# Side-chain substitutions in a nanobody against a GAF domain-containing protein

Target, a GAF domain-containing protein from Alphaproteobacteria: MTAAKRDLTVQDVADVVALATESADPRQVYRAAERLAAETIGWRLFTVLRYVEPAQAVERLYSSDEAAYPVGGRKPLSKIATPHGAMEHGEAFLAATKDEVRRAFFDHELIFSLGITAILNVPIRHAARRLGTINLCGEEGMYGPAEIVRGRVLAGLLAPTLLMARD

Starting binder, a 116-residue nanobody (VHH): QVQLVESGGGLVRTGGSLRLSCAASGSISGVFIFKWYRQAPGLQREWIATIISIEDLEYASSVEGRFTGSRENEETVYLYLNNLEPEDTAVYYCEVFDVKTRKTYWGQGTQVTVSS

Co-folded model of the target and the binder:
């Protein structure tokens, strides 16, 4: 069992809202979400992706491990496996076990070497428009219904920042 | 402990193509990620591609559609440079990141010069 996570508070939300509405540097908002996610959800790897609709691709906007997953990487939507379909409908995707991660992700050997055995992808959306995802990668047992709810709050907080991201 | 050798650079006309290669030797012991970077004179080094596996590749938007990476095996990767322009003139570097040790290794680079 991992260490107990603290509850998400109204003050936590207010602090991220302030950054999201006032900051000219989107990375400040992503870093705040990263820290809040660490304390209230847990992760070994935290990334934010956006959909680049003209290119039919996803692009990584933020990474807690740039050596493995650098910012700016684009991957065609045709190369994104299982989690994409569920997230198009606004549902979070959870691969809760190592076997589920192996089946869902092409890069699972890299993922396992990072100590990751569970993955939670949470869609970021606005007015039925898909904007991107928050991707939380950790160990079996870290993620369940409570973490999904907290992830949805974080995803909502990031939507304004993703709307401003350039194609 | 890991040594990288880039090759395949040279002088090419605008619109031309080159294939760069990067070969690793030494103690590569597990899962590793190859990356391609370039550095034009007077500019900062620019990441251009990540080769995670044979099937899992990522590109910077500046080269998407023109450059293609590939992985021959655990120790050798390629970068195909197509439709080259003078702005692509740079030293191209290969980097390997050993995920297990978290150590990063760089090659010495290979010069690509694109003439008008």
């Amino acid at each position: 069992m991992t260490a107990a996570k603290r509850d998400l508070t109204v003050q936590d939300v207010a602090d991220v809202v302030a950054l999201a509405t006032e900051s000219a540097d989107p990375r400040q908002v992503y870093r705040a979400a990263e820290r809040l996610a660490a304390e209230t959800i847990g992760w070994r790897l935290f990334t934010v992706l956006r959909y680049v609709e003209p290119a039919q691709a996803v692009e990584r906007l933020y990474s807690s491990d740039e050596a493995a997953y650098p910012v700016g990487g684009r991957k065609p939507l045709s190369k994104i496996a299982t989690p994409h379909g569920a997230m198009e409908h606004g549902e979070a995707f959870l691969a809760a076990t190592k076997d589920e991660v192996r089946r869902a992700f092409f890069d699972h050997e890299l993922i396992f070497s990072l100590g990751i055995t569970a993955i939670l992808n949470v869609p970021i959306r606005h007015a039925a428009r898909r904007l991107g995802t928050i991707n939380l990668c950790g160990e079996e047992g870290m993620y369940g219904p409570a973490e999904i709810v907290r992830g949805r709050v974080l995803a909502g907080l990031l939507a304004p920042t993703l709307l401003m991201a350039r194609d | 402990q890991v040594q990288l050798v880039e090759s395949g650079g040279g002088l090419v006309r605008t619109g031309g193509s080159l294939r760069l290669s990067c070969a690793a030797s030494g103690s590569i012991s597990g899962v590793f990620i190859f990356k391609w970077y370039r550095q034009a004179p007077g500019l900062q080094r620019e990441w251009i591609a990540t080769i995670i596996s044979i099937e899992d590749l990522e590109y910077a938007s500046s080269v998407e559609g023109r450059f293609t990476g590939s992985r021959e095996n655990e120790e050798t990767v390629y970068l195909y440079l197509n439709n080259l322009e003078p702005e692509d003139t740079a030293v191209y570097y290969c980097e390997v990141f050993d995920v297990k040790t978290r150590k990063t290794y760089w090659g010495q680079g290979t010069q690509v010069t694109v003439s008008s």

The site included a loop running from the target's D65 to V71, strands carrying R60 and G72 to K75, and a helical patch formed by L110, S113 and L114. The binder's CDR1 and CDR3 faced the loop and helix, while CDR2 and nearby framework residues lay against the strands.

All structures and binding outcomes here were computed, and none was measured in an assay. Residues are numbered sequentially along each chain, without an antibody numbering scheme. Substitutions were always made in the binder, and each variant was compared with the template, the best design up to that point.

## 1. I52→V, E58→D, Y59→P

In CDR2, I52 rested on the target's L110, E58 formed a salt bridge with R60 and lay against G73 and K75, and Y59 shared a backbone hydrogen bond with R74.

The variant ranked far worse and had no reliable pose. Proline lacks a backbone NH and may have disrupted the pairing with R74, but the three effects could not be separated.

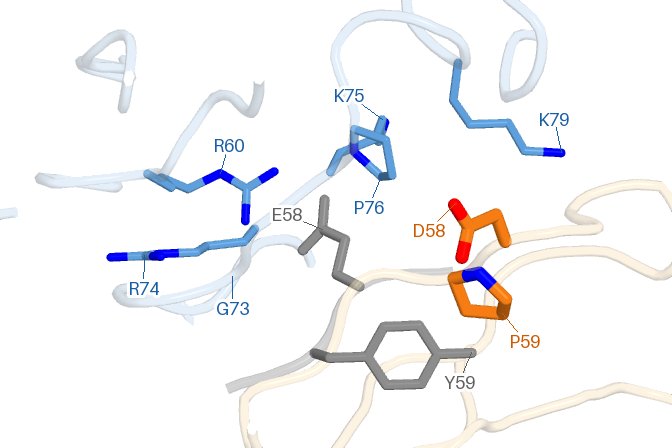
E58→D and Y59→P overlaid on the template's pose near target R60, R74 and K75, with old side chains gray, new ones orange and target residues blue. Throughout, dashed lines are the polar contacts of just the one model drawn; only those that persist from model to model count as bonds in the text.

## 2. V31→D, D56→R, Y59→I

V31 in CDR1 touched the target's L110 and S113. D56 in CDR2 paired with the target's K75 but sat near the similarly charged D107, and Y59 bonded to R74 through its backbone.

Predicted binding was much worse, and the complex could not be modelled with confidence. A carboxylate beside L110 or an arginine beside K75 could each have been costly.

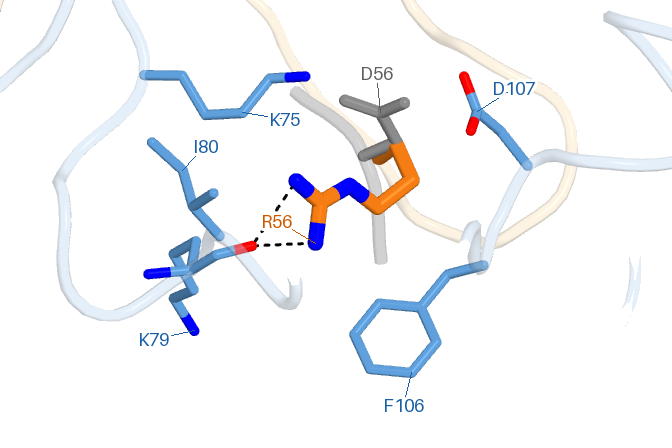
D56→R with target K75, F106 and D107.

## 3. D56→Q, E58→K, F97→V

D56 and E58 formed salt bridges with the target's K75 and R60, respectively. F97 in CDR3 covered the target's A67 and A68.

Together, the substitutions were predicted to be very harmful, and the binder's placement became uncertain. Removing both acids and adding a lysine probably set positive charge against a positive surface.

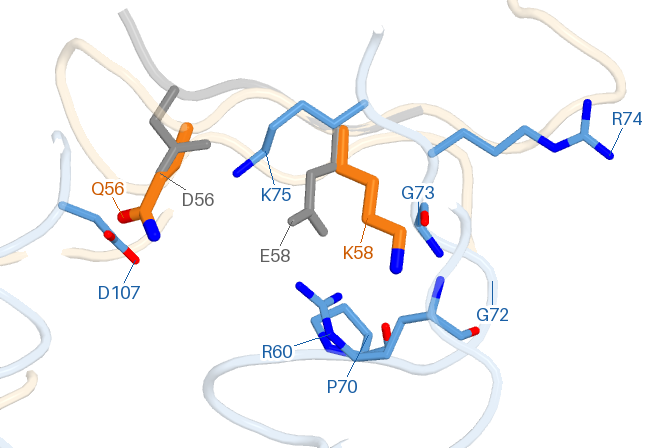
D56→Q and E58→K overlaid on the template's pose near target R60, K75 and D107.

## 4. I33→N, F97→P, R102→Y

I33 in CDR1 lay against the target's A68 and L110. In CDR3, F97 touched A67 and A68, and R102 formed a salt bridge with the target's D65.

This combination ranked far below the template, with no dependable pose. It put a polar group at a hydrophobic contact, constrained the backbone and removed a charge pair, any of which might have contributed.

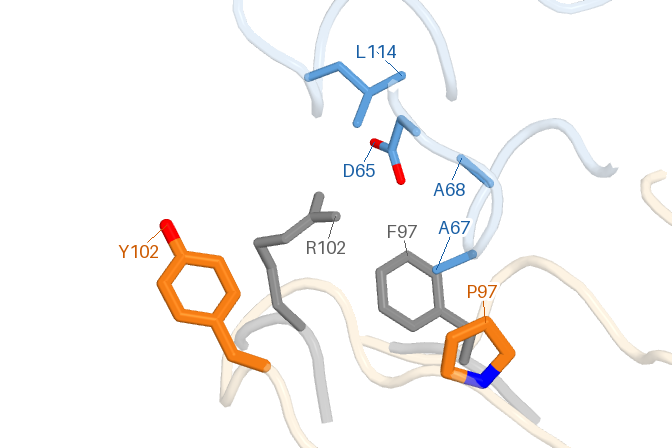
R102→Y and F97→P overlaid on the template's pose near target D65, A67 and A68.

## 5. L57→F, F97→V

L57 in CDR2 only grazed the target's R74 and K75, while F97 sat on A67 and A68.

The pair was predicted to impair binding, and no clear pose emerged. Valine may have been too short to reach the alanines, although the new ring at 57 could also have been responsible.

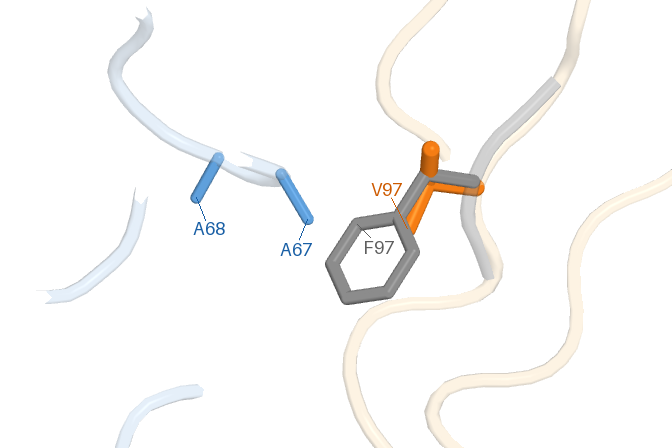
F97→V with target A67 and A68.

## 6. E58→Q

E58 lay along the target's G73 and K75, with its carboxylate paired to R60.

The variant ranked worse and could not be placed confidently. Glutamine has nearly the shape of glutamate but is neutral, which suggested that the negative charge mattered here.

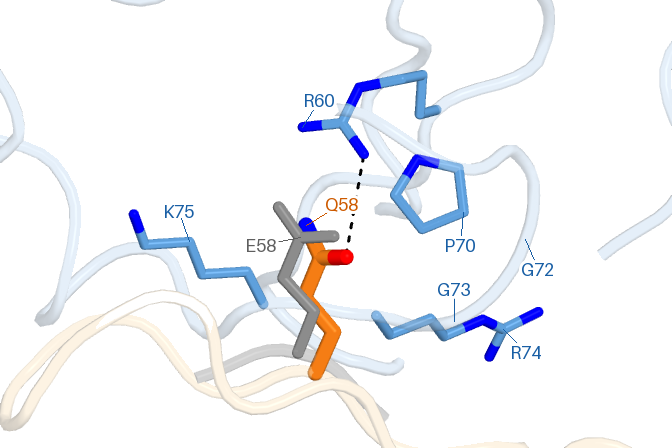
E58→Q with target R60, G73 and K75.

## 7. I52→V, E58→Q, R102→W

I52 touched the target's L110, and E58 and R102 made salt bridges with the target's R60 and D65.

The model predicted much worse binding and gave no trustworthy pose. The drop exceeded that of E58→Q alone, so shortening residue 52, losing the charge at 102, or both probably added to the cost.

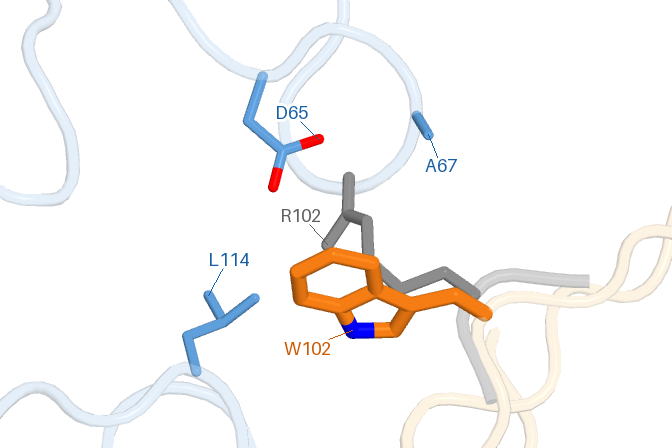
R102→W overlaid on the template's pose near target D65, A67 and L114.

## 8. D56→Y

D56 sat between opposite charges on the target, attracted by K75 and close to the acidic D107.

The substitution was predicted to be harmless but no improvement, so the template kept D56. Y56 hydrogen-bonded to the target's R60 and leaned on K75 and D107, while the binder's K35 lost contact with the target's P70. New packing and relief of repulsion may have offset the lost salt bridge.

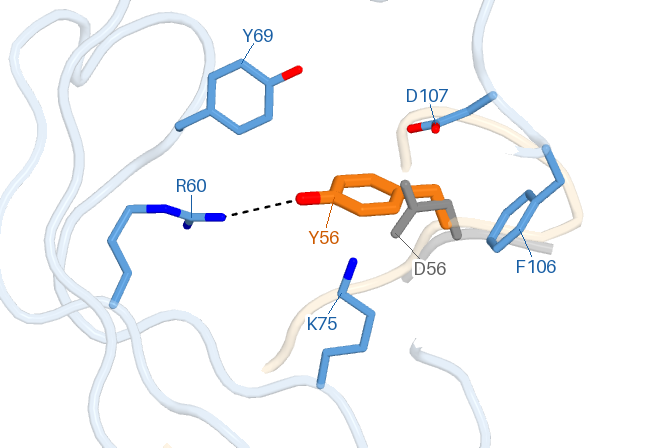
D56→Y with target R60, K75 and D107.

## 9. D56→F, E58→D, V99→T

D56 and E58 paired with the target's K75 and R60. V99 in CDR3 nestled against the target's L110, S113 and L114.

These changes were predicted to impair binding severely, leaving the pose unresolved. Since an aromatic ring had been tolerated at 56, the shorter acid at 58 and the hydroxyl among the target's leucines were the likelier causes.

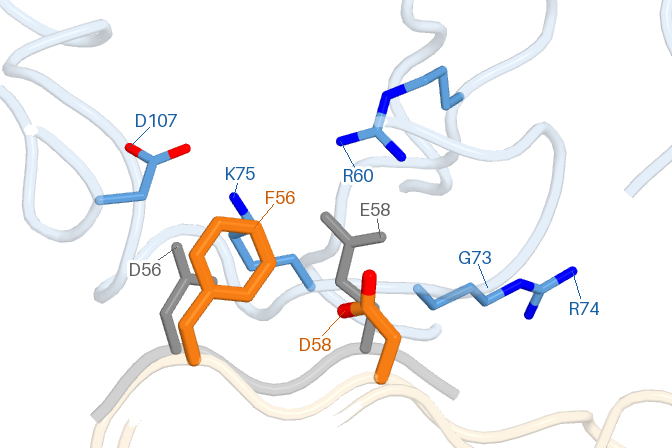
D56→F and E58→D with target R60, K75 and D107.

## 10. I33→F, D56→A, F97→W

I33 and F97 both touched the target's A68, with I33 also reaching L110 and F97 reaching A67. D56 paired with the target's K75.

The variant ranked worse, without a convincing pose. Two enlarged side chains may have crowded the loop, and alanine offered little in place of the salt bridge.

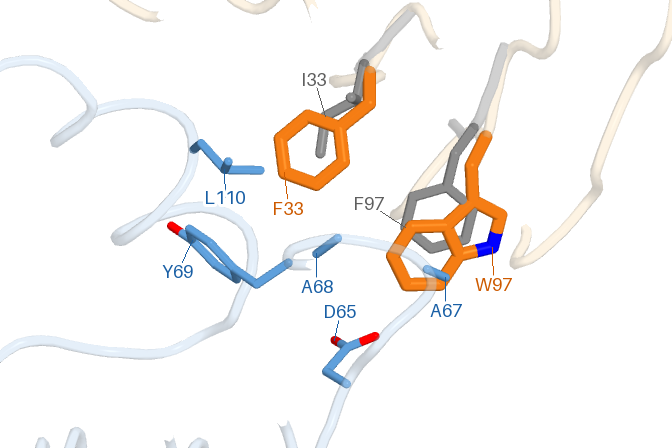
I33→F and F97→W overlaid on the template's pose near target A67, A68 and L110.

## 11. I33→L

I33 spanned the target's loop and helix, touching A68 and L110.

This variant was predicted to bind better and became the template. L33 kept the same partners. Elsewhere, the binder's D56 gained a hydrogen bond to the backbone of the target's D107, and framework residue E64 settled against R74, while the binder's K35 and E58 lost contact with P70 and G73, respectively. Moving the side-chain branch away from the backbone may have let the binder seat slightly differently.

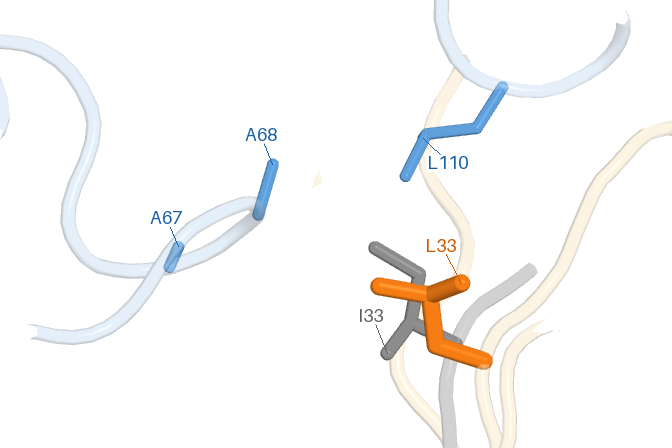
I33→L with target A67, A68 and L110.

## 12. E58→S

In this template, E58 formed salt bridges with both R60 and K75 of the target.

Serine ranked worse. It touched only the target's G73, and the surrounding contacts shifted. The binder's K35, I52 and S53 gained packing on P70, Y69 and D107, respectively, but hydrogen bonds to the backbones of the target's A67 and D107 disappeared, as did the contact of binder W47 with P70. The gains apparently could not replace the charge pairing.

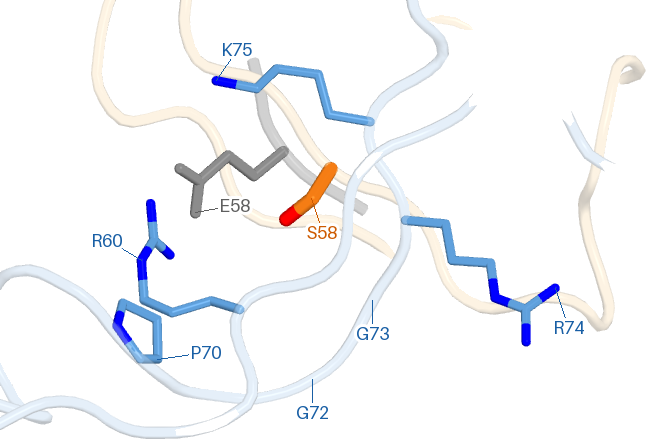
E58→S with target R60, G73 and K75.

## 13. E58→D

E58 reached the target's R60 and K75 with its carboxylate and also packed along K75.

Shortening it by one methylene was predicted to be very harmful, and no reliable pose remained. Charge alone thus seemed insufficient, and glutamate's reach was probably needed too. This substitution may account for much of the loss in variants 1 and 9, though the contacts did not explain why aspartate fared worse than serine.

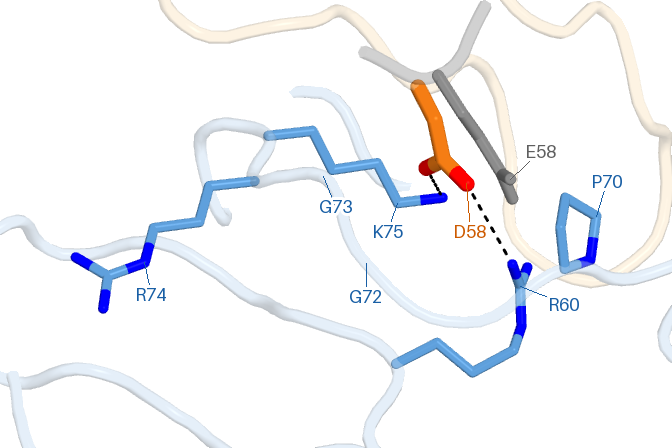
E58→D with target R60, R74 and K75.

## 14. I28→L, I52→L, F97→L

I28 in CDR1 had no persistent contact with the target. I52 touched the target's D107 and L110, and F97 touched A67.

The variant ranked better, and all three leucines were carried forward. L28 stayed clear of the target, L52 kept only D107, and L97 still met A67. The contacts did not explain the gain or single out a substitution, but a ring at 97 was evidently dispensable.

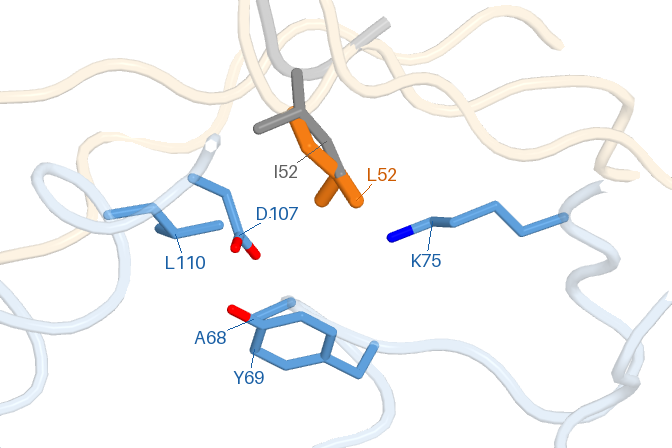
I52→L with target Y69, D107 and L110.

## 15. V31→L, L57→I

V31 now touched only the target's S113, and L57 brushed R74 and K75.

The pair was predicted to improve binding and entered the template. L31 lay on the target's L110, while I57 remained peripheral. The binder's L52 gained contact with the target's Y69, and E58 regained G73. Leucine against leucine is a plausible hydrophobic match, but neither substitution was tried alone.

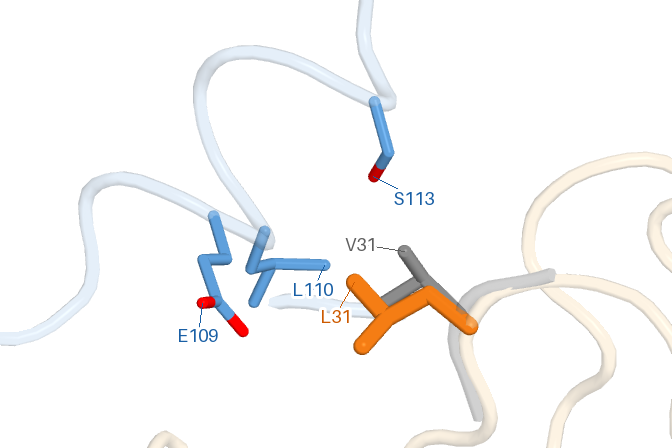
V31→L with target E109, L110 and S113.

## 16. E55→D

E55 in CDR2 hydrogen-bonded through its backbone to the target's K79 and rested on F106.

The ranking was essentially unchanged, and E55 stayed. D55 kept the hydrogen bond but lost F106, suggesting that this side-chain contact contributed little.

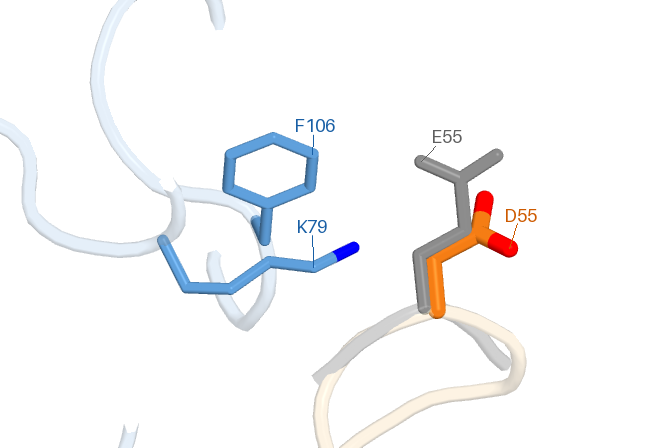
E55→D with target K79 and F106.

## 17. L52→F, R102→K

L52 lay against the target's Y69, and R102 paired with D65.

The variant was predicted to bind far worse. Yet F52 touched both Y69 and L110, K102 kept the salt bridge, and the binder's L97 gained the target's A68. The binder's E55 did lose its hydrogen bond to K79. The ring may have displaced CDR2, or lysine may have paired less well than arginine, but the contacts did not account for so large a drop.

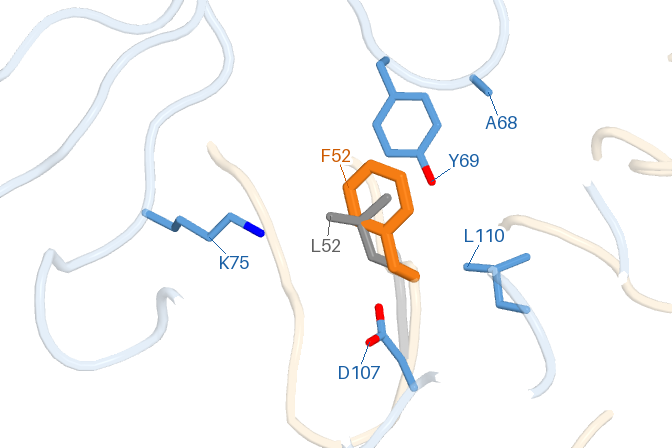
L52→F with target Y69, D107 and L110.

## 18. L31→V, D56→Y

L31 touched the target's L110. D56 paired with the target's K75, rested on F106 and remained near D107.

This variant ranked about level with the template and was not adopted. V31 returned to S113, and Y56 lay against K75, F106 and D107. The binder's L52 traded Y69 for D107 and L110, while E55 and E58 lost their contacts with the target's K79 and G73, respectively. Tyrosine again appeared tolerated, and any advantage of L31 was either small or offset.

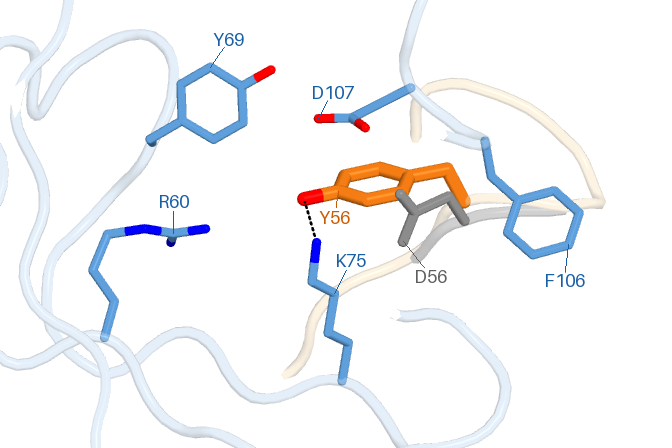
D56→Y with target K75, F106 and D107.

## The resulting design

Variant 15 was the best overall: QVQLVESGGGLVRTGGSLRLSCAASGSLSGLFLFKWYRQAPGLQREWIATILSIEDIEYASSVEGRFTGSRENEETVYLYLNNLEPEDTAVYYCEVLDVKTRKTYWGQGTQVTVSS

It carried I28→L, V31→L, I33→L, I52→L, L57→I and F97→L, and ranked far better than the start. Its interface was predicted with moderate confidence.

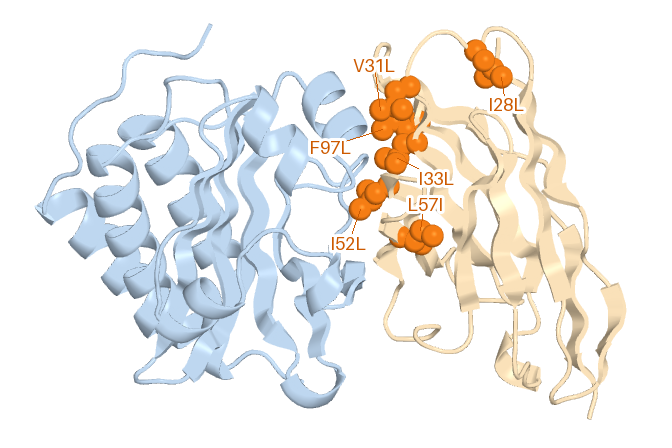
The whole final complex, with the target pale blue, the binder pale orange and side chains that differ from the start as orange spheres.

## What the predictions favor

The clearest preference was for glutamate at binder position 58, with the charge and length to reach the target's R60 and K75. Glutamine, serine and aspartate each ranked worse there.

Against the target's A67 to Y69 and its L110 helix, the predictions favored medium-sized aliphatic side chains: leucine at binder positions 31, 33, 52 and 97, with V99 retained. Only L33 was shown to help on its own. Polar residues, proline and enlarged aromatics at these positions appeared only in combinations that ranked worse, which argues for caution without convicting any one of them.

The best model also kept the binder's R102 paired with the target's D65, K35 bonded to the A67 backbone, and W47 on P70, G72 and G73. The target's R74 was held by the binder's Y59 backbone, S61 and E64, and the binder's S53 bonded to the F106 backbone. None of these binder residues was varied alone. There was more latitude at binder position 55, which accepted either acid, and at 56, which accepted aspartate or tyrosine.

Overall, the predictions favor preserving the charge pairs, avoiding positive residues opposite the target's R60 and K75, and refining hydrophobic contacts through small changes in shape.